# Variants of a minibinder against a molybdopterin biosynthesis protein

The starting design was an 82-residue minibinder directed at a molybdopterin biosynthesis protein from Gammaproteobacteria. All structures here were modeled, so every effect on binding is a prediction rather than a measurement.

Target sequence: MTFFNNNYANNECLGVVLAGGLSSRMGQDKAKLLRNNTDMLNFSKQLLIDSGISNIVVSGDQYDIPDKIKQSGPVGGIYSVLSNFPQAKALLILPVDLPFMTTKALANLRLKGELSQKATYFEGHSIPLYLPNNSYVELFLSTVFSSSVRVNITKPTAKTTNKSGPSIKALLQQVPHHAIQCHDNKALFNTNTPEQWQQAMKQF

Starting design: SLEELDQKEARFEGTMRHQDLDAAGRPISPVEEYSVTLEAKVGEVAKILGAFRGMEDHPRARTEIELNPDPESEELLARRAQ

Co-folded model of the target and the binder:
């Protein structure tokens, strides 16, 4: 895949389908599950296309952009995408397990993110995510994934807590961010287990 | 040598002040102040400071960052600039 160039960089938001990670609770690759004769990967890509995204990559070890760092979670996928596409202005990030997600919800998420220039997500859900590729994100990713750089930004009165590994919630605490409401709560129903998938299939 | 200097570690301490802005550039939150520490190989310092400087240019946030090297780090950075 060719990198972006100056003629391509104008307002381009790169679509990202997160297809990687452990599918242990599902027992199979969630991206391959069939929704009305289309697998979830293609359904998710089509949602991004229909929301106005021209360029889409699939994050995952068997897909377009494998993780550079093993077992690094969704943030590792984001890091790998931005390492391959450092000129992307923003990412619109969609997980592969939202069978009721809509073009309208994604377009609104993108619009609100573009207007605010903040990491934008639906209240209660850290993905789907509109993520501007700015210096805040660059600093966070450098801090998390570089052994040669360590940055700590804390309030003076903050208490010490045990840290989990890098997560999208941790990223959001370190960058300008904005939660918006999703007016279709069904759109955010995710399928992580065979039981959840079976429930979803009754509604296709 | 320059290569050996670039592998040495530099330390910075300082503050970050941050305030959200609306589309017209008016404040919509109180100013919040954070303590900041940075440890980085001398060869990486310019890149990381560039990232901090870029944080000050956000159209919907006013961010002001002050970072100062400790005395040993200041000497290393001065030698690097030579």
């Amino acid at each position: 895949m060719t990198f972006f160039n100056n003629n391509y960089a104008n307002n381009e938001c790169l679509g990202v389908v997160l297809a990687g990670g452990l599918s242990s609770r599902m027992g199979q690759d969630k991206a391959k599950l069939l929704r009305n004769n289309t697998d979830m990967l293609n359904f998710s890509k089509q949602l991004l296309i229909d929301s106005g995204i021209s360029n889409i990559v699939v994050s995952g070890d068997q897909y377009d952009i494998p993780d550079k760092i093993k077992q690094s979670g969704p943030v590792g996928g984001i890091y790998s995408v931005l390492s391959n596409f450092p000129q992307a202005k923003a990412l619109l990030i969609l997980p592969v397990d939202l069978p009721f997600m809509t073009t309208k919800a994604l377009a609104n998420l993108r619009l609100k993110g573009e207007l605010s220039q903040k990491a934008t997500y639906f209240e209660g859900h850290s993905i789907p995510l509109y993520l501007p590729n700015n210096s805040y994100v660059e600093l966070f990713l450098s801090t998390v994934f570089s052994s040669s750089v360590r940055v700590n930004i804390t309030k003076p009165t903050a208490k010490t807590t045990n840290k989990s590994g890098p997560s999208i919630k941790a990223l959001l605490q370190q960058v300008p961010h904005h939660a918006i409401q999703c007016h279709d709560n069904k759109a955010l129903f995710n399928t992580n287990t065979p039981e959840q998938w079976q429930q979803a299939m009754k509604q296709f | 040598s320059l290569e050996e200097l670039d592998q040495k570690e530099a330390r910075f301490e300082g503050t970050m002040r941050h305030q959200d802005l609306d589309a017209a550039g008016r404040p919509i939150s109180p100013v919040e102040e954070y303590s900041v520490t940075l440890e980085a190989k001398v060869g990486e310092v310019a890149k990381i400071l560039g990232a901090f400087r870029g944080m000050e240019d956000h159209p919907r946030a006013r961010t002001e960052i002050e970072l100062n090297p400790d005395p040993e780090s200041e000497e290393l950075l001065a030698r690097r600039a030579q």

The binder's second strand paired with the target, its Ser35, Thr37, Glu39 and Lys41 making backbone hydrogen bonds to target Thr154, Asn152, Arg150 and Ser148, respectively. From the binder's second helix, Ile48, Phe52 and Met55 covered a largely hydrophobic target patch that included Tyr136, Leu139, Val149 and Val151. The following binder loop, His58 to Arg60, met target Leu115 to Gln117.

Each variant was built on and compared with the parent, meaning the best design up to that point. All mutations were in the binder.

## 1. Positions 39 and 60

Mutating glutamate 39 to proline and arginine 60 to glutamate was strongly disfavored by the calculation. No reliable pose emerged. In the parent, Glu39 held target Arg150 through a salt bridge and backbone pairing, while Arg60 hydrogen-bonded to the backbone of target Leu115. Proline lacks the amide hydrogen used in strand pairing, and a glutamate side chain cannot donate arginine's hydrogen bond, so either could have done harm.

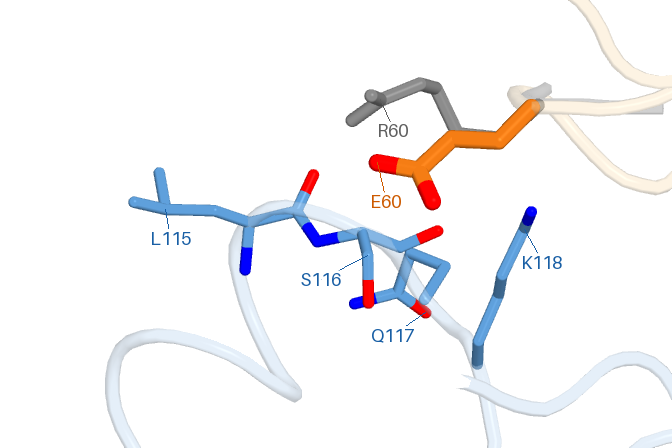
Arginine 60 to glutamate, laid onto the parent's pose near target Leu115 to Lys118, with the old side chain gray, the new one orange and target residues blue. The close-ups each come from a single predicted structure, whose polar contacts are dashed; the text follows the consensus of the predictions, so the two can differ.

## 2. Positions 48 and 60

The variant combining isoleucine 48 to valine with arginine 60 to leucine was inferior by the score. Its placement was uncertain, leaving only the old contacts to interpret. Valine may have reached target Val149 less well from the helix, and leucine had no polar group to offer the backbone of target Leu115.

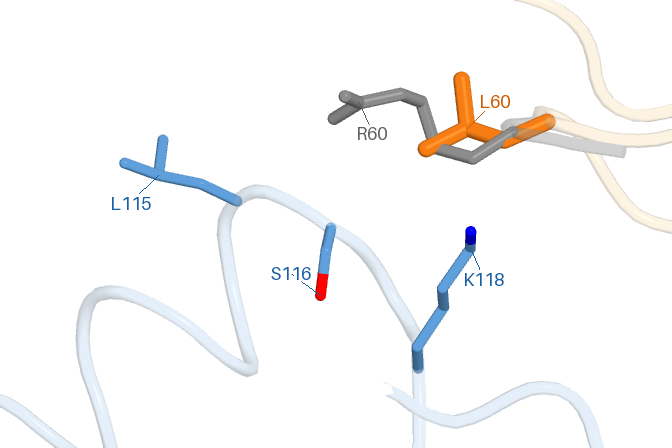
Arginine 60 to leucine, with target Leu115, Ser116 and Lys118.

## 3. Positions 39 and 51

Glutamate 39 to aspartate, paired with alanine 51 to lysine, was disfavored by the calculation. The model settled on no dependable pose. Aspartate kept the charge that had met target Arg150 but shortened its reach. Lysine put a long, charged side chain where Ala51 had only grazed target Ser135, possibly a poor match for the hydrophobic patch nearby.

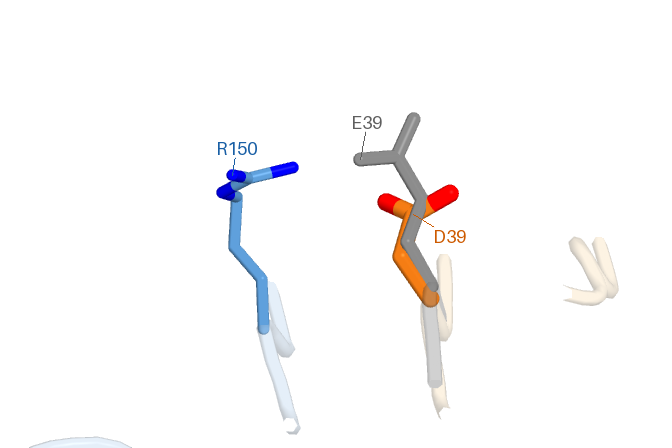
Glutamate 39 to aspartate, laid onto the parent's pose beside target Arg150.

## 4. Position 60

On its own, arginine 60 to isoleucine proved inferior by the score. The new contacts could not be assigned with confidence. Arg60 had rested on target Ser116 and hydrogen-bonded to target Leu115, and this isolated mutation suggested that a short, branched hydrocarbon was a poor substitute in the loop.

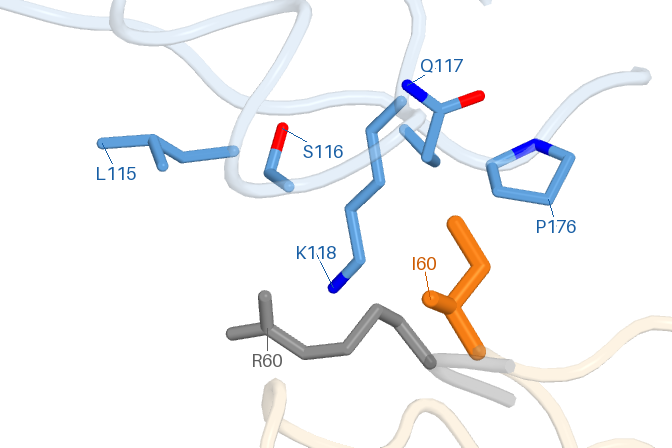
Arginine 60 to isoleucine, with target Leu115 to Lys118 and Pro176.

## 5. Positions 38 and 51

Leucine 38 to proline and alanine 51 to histidine gave a variant far inferior by the score. It had no trustworthy pose. Leu38 had only brushed target Val149, Arg150 and Val151, but it lay within the pairing strand, which proline could have distorted. A histidine ring on the helix near target Ser135 may also have contributed.

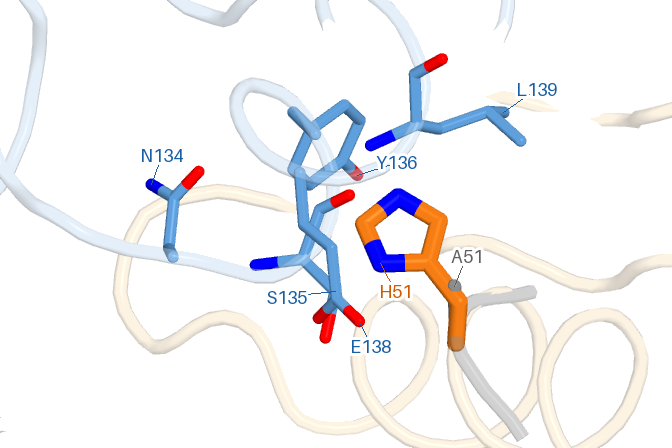
Alanine 51 to histidine, laid onto the parent's pose near target Ser135, Glu138 and Leu139.

## 6. Position 59

Changing proline 59 to tyrosine was disfavored by the calculation. Pro59 had lain against target Gln117, whereas the variant could not be placed reliably. Proline restricts the backbone, so it may have held the loop in shape for the hydrogen bonds made by binder His58 and Arg60.

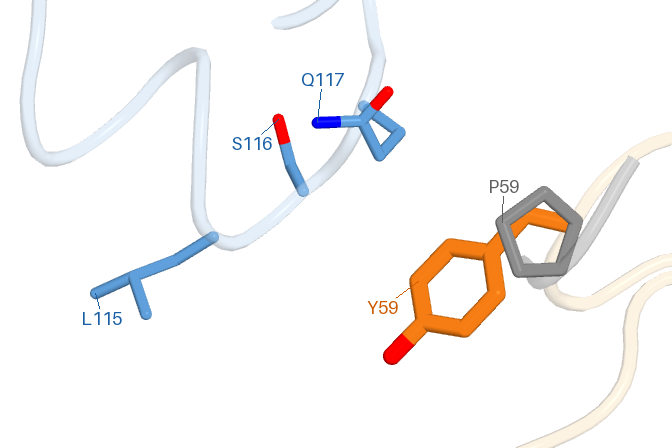
Proline 59 to tyrosine, with target Leu115, Ser116 and Gln117.

## 7. Positions 32 and 48

With glutamate 32 to glutamine and isoleucine 48 to glutamine, the design was heavily disfavored by the calculation. The binding mode was unresolved. The first mutation removed the charge behind a salt bridge to target Lys155, and the second put a polar amide where isoleucine had covered target Val149. Both were plausible costs.

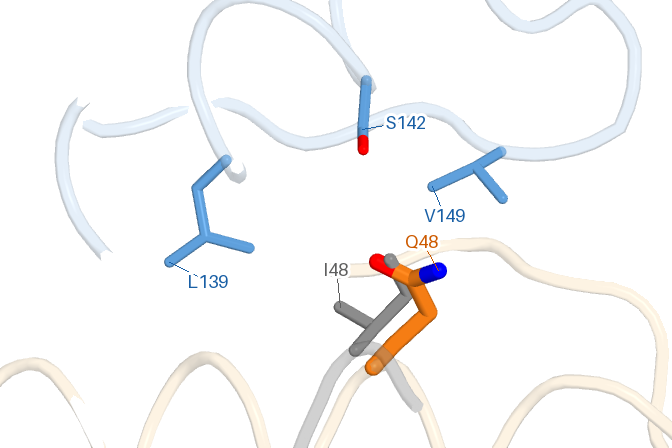
Isoleucine 48 to glutamine, with target Leu139, Ser142 and Val149.

## 8. Positions 41 and 54

Lysine 41 to arginine together with glycine 54 to leucine was markedly inferior by the score. No convincing complex was predicted. Lys41 had paired with target Ser148 through its backbone, which arginine could in principle also do. Gly54 had sat close to target Ser135, where leucine might have crowded the interface, although the two effects were not separated.

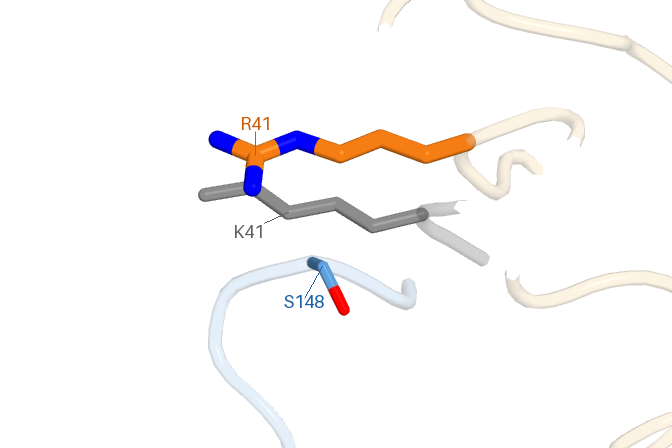
Lysine 41 to arginine, with target Ser148.

## 9. Positions 35 and 61

Mutating serine 35 to asparagine and alanine 61 to valine was strongly favored by the calculation, and this variant became the parent. Asn35 kept the backbone hydrogen bond to target Thr154. On the third strand, Ala61 had scarcely reached target Tyr136, whereas Val61 packed against target Pro176. Target Arg150 also gained a salt bridge from binder Glu9 and packing from binder Glu39. Valine's extra nonpolar surface and preference for strands offered one explanation, but neither mutation was tested alone.

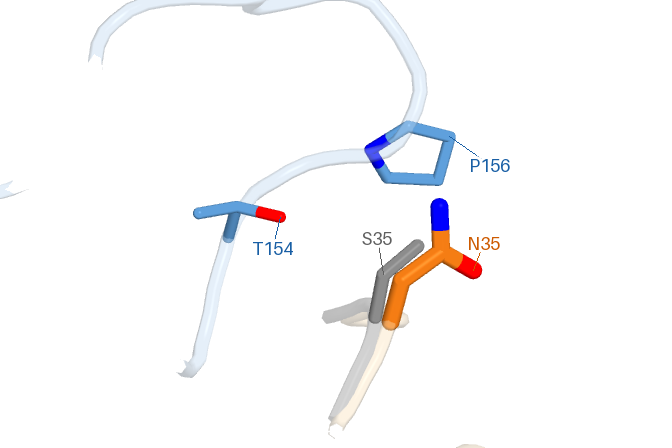
Serine 35 to asparagine, with target Thr154 and Pro156.

## 10. Positions 39 and 41

Glutamate 39 to isoleucine and lysine 41 to histidine left the score essentially unchanged, and the parent was kept. Ile39 gave up the salt bridge to target Arg150 but retained packing and backbone pairing, and His41 met target Ser148 as lysine had. The backbone therefore seemed to matter more than charge at these positions.

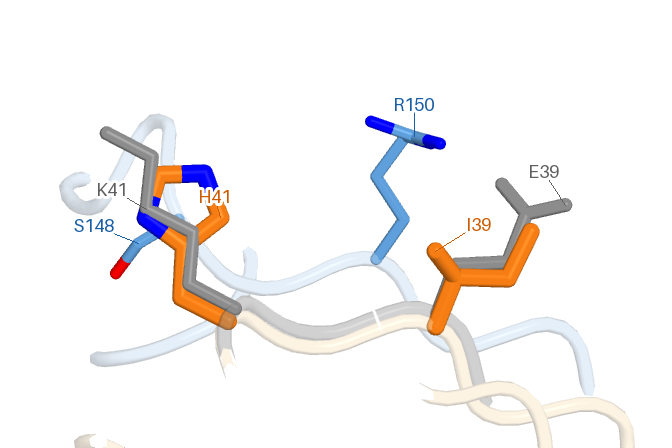
Glutamate 39 to isoleucine and lysine 41 to histidine, with target Ser148 and Arg150.

## 11. Positions 35 and 51

The variant combining asparagine 35 to threonine with alanine 51 to isoleucine was superior by the score, and both mutations were carried forward. In the parent, Ala51 had packed against target Glu138, and Ile51 extended this to target Ser135 and Leu139. Thr35 preserved the backbone bond to target Thr154. Broader helix packing, threonine's suitability for strands, or both could have accounted for the gain.

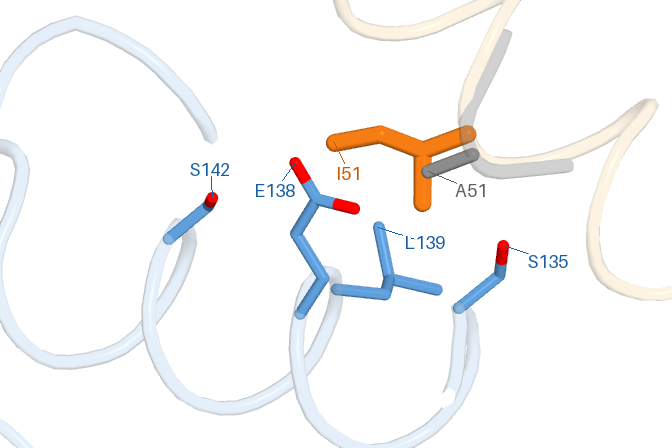
Alanine 51 to isoleucine, with target Ser135, Glu138, Leu139 and Ser142.

## 12. Position 18

On its own, histidine 18 to threonine was favored by the calculation and joined the parent. His18, on the first strand, had made no consistent target contact, and Thr18 only skimmed target Tyr136. Elsewhere, binder Ile48 gained packing on target Leu139, while binder Met55 lost its backbone hydrogen bond to target Tyr136. These mixed changes did not clearly explain the result.

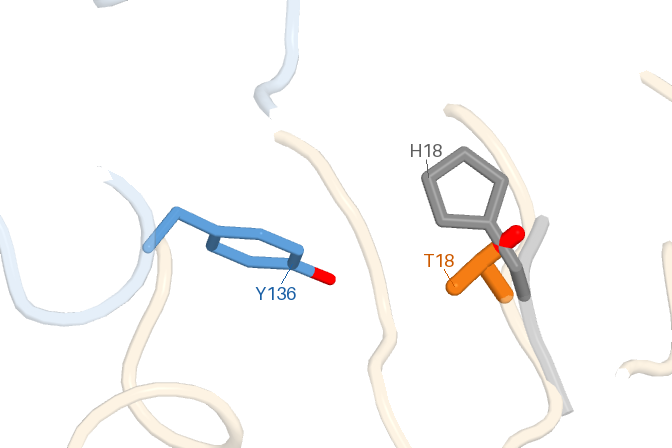
Histidine 18 to threonine, with target Tyr136.

## 13. Position 38

Leucine 38 to aspartate was far inferior by the score. The binder adopted a different pose, in which Asp38 had no lasting contact to replace leucine's light touch on target Val149 to Val151. So little direct contact was at stake that leucine probably served to support the pairing strand or the binder's fold, consistent with the earlier proline variant.

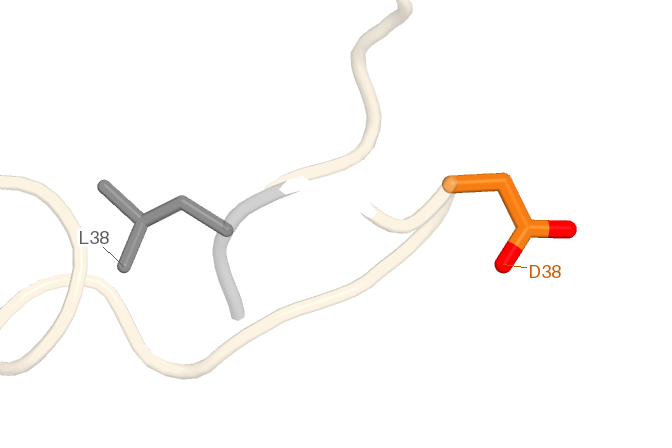
Leucine 38 to aspartate, with the parent laid onto the new pose and no target residue near enough to draw.

## 14. Positions 44 and 60

Glutamate 44 to leucine, paired with arginine 60 to tyrosine, was disfavored by the calculation. Helix position 44 remained in marginal contact with target Ser148 and Val149. Tyr60 lay against target Ser116 and Gln117 but lacked the hydrogen bond to target Leu115, and binder Ile48 lost its packing on target Leu139. The missing bond fitted the other results at position 60, though Leu44 could have shared responsibility.

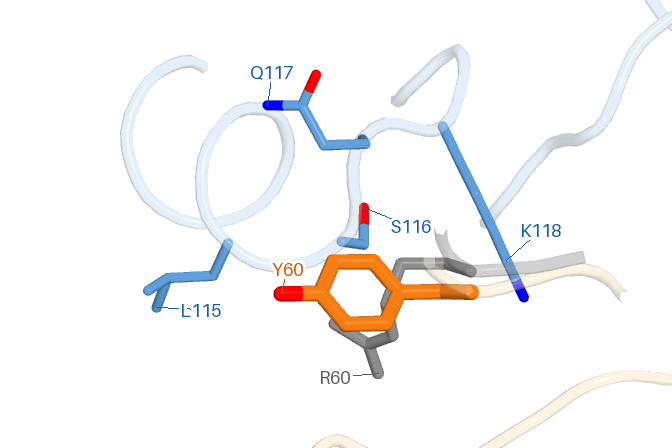
Arginine 60 to tyrosine, with target Leu115 to Lys118.

## 15. Positions 34 and 54

Tyrosine 34 to glutamine and glycine 54 to alanine gave a variant inferior by the score. On the pairing strand, Gln34 still touched target Ile153 and Thr154 but no longer packed against target Lys155. Ala54 gained a backbone hydrogen bond to target Ser135. Losing the broad aromatic surface may have outweighed that bond, or position 54 may have had little room for a side chain.

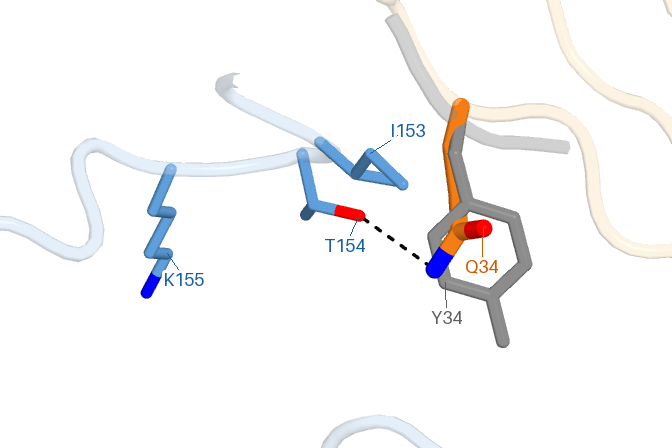
Tyrosine 34 to glutamine, with target Ile153, Thr154 and Lys155.

## The best design and what the target wants

Variant 12 ranked highest, with a confidently predicted interface, and was far superior to the start by the score. It carried histidine 18 to threonine, serine 35 to threonine, alanine 51 to isoleucine and alanine 61 to valine.

Final design: SLEELDQKEARFEGTMRTQDLDAAGRPISPVEEYTVTLEAKVGEVAKILGIFRGMEDHPRVRTEIELNPDPESEELLARRAQ

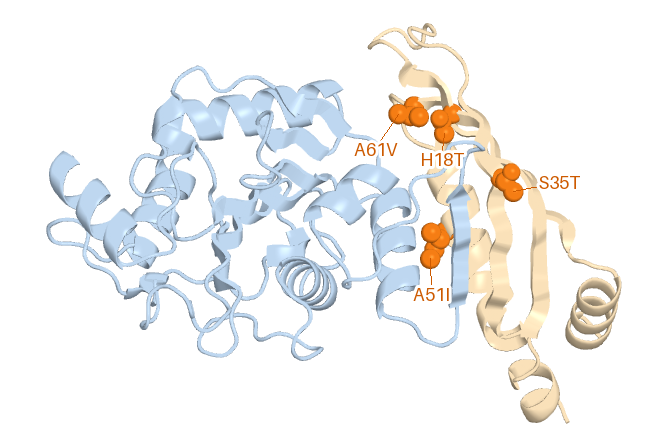
The final complex, with the target pale blue, the binder pale orange and side chains that differ from the start as orange spheres.

The predictions favored a binder strand paired to target Ser148 through Thr154 by positions 35, 37, 39 and 41, with an aromatic residue at 34 and leucine at 38. They also favored a hydrophobic helix face of Ile48, Ile51, Phe52 and Met55 around target Leu139. The binder loop did best with a rigid Pro59 and a long hydrogen-bond donor, Arg60, followed by a small hydrophobic Val61 against target Pro176. Threonine was preferred to histidine at 18. Binder Glu9, Asp20 and Glu32 met target Arg150, Lys118 and Lys155, respectively, while the charge on binder Glu39 appeared dispensable.

The predictions argued against proline in the pairing strand, aspartate at 38, and replacing Pro59 or Arg60. More tentatively, since the evidence came from paired mutations, they disfavored smaller or polar residues at 48, lysine or histidine at 51, and added bulk at 54.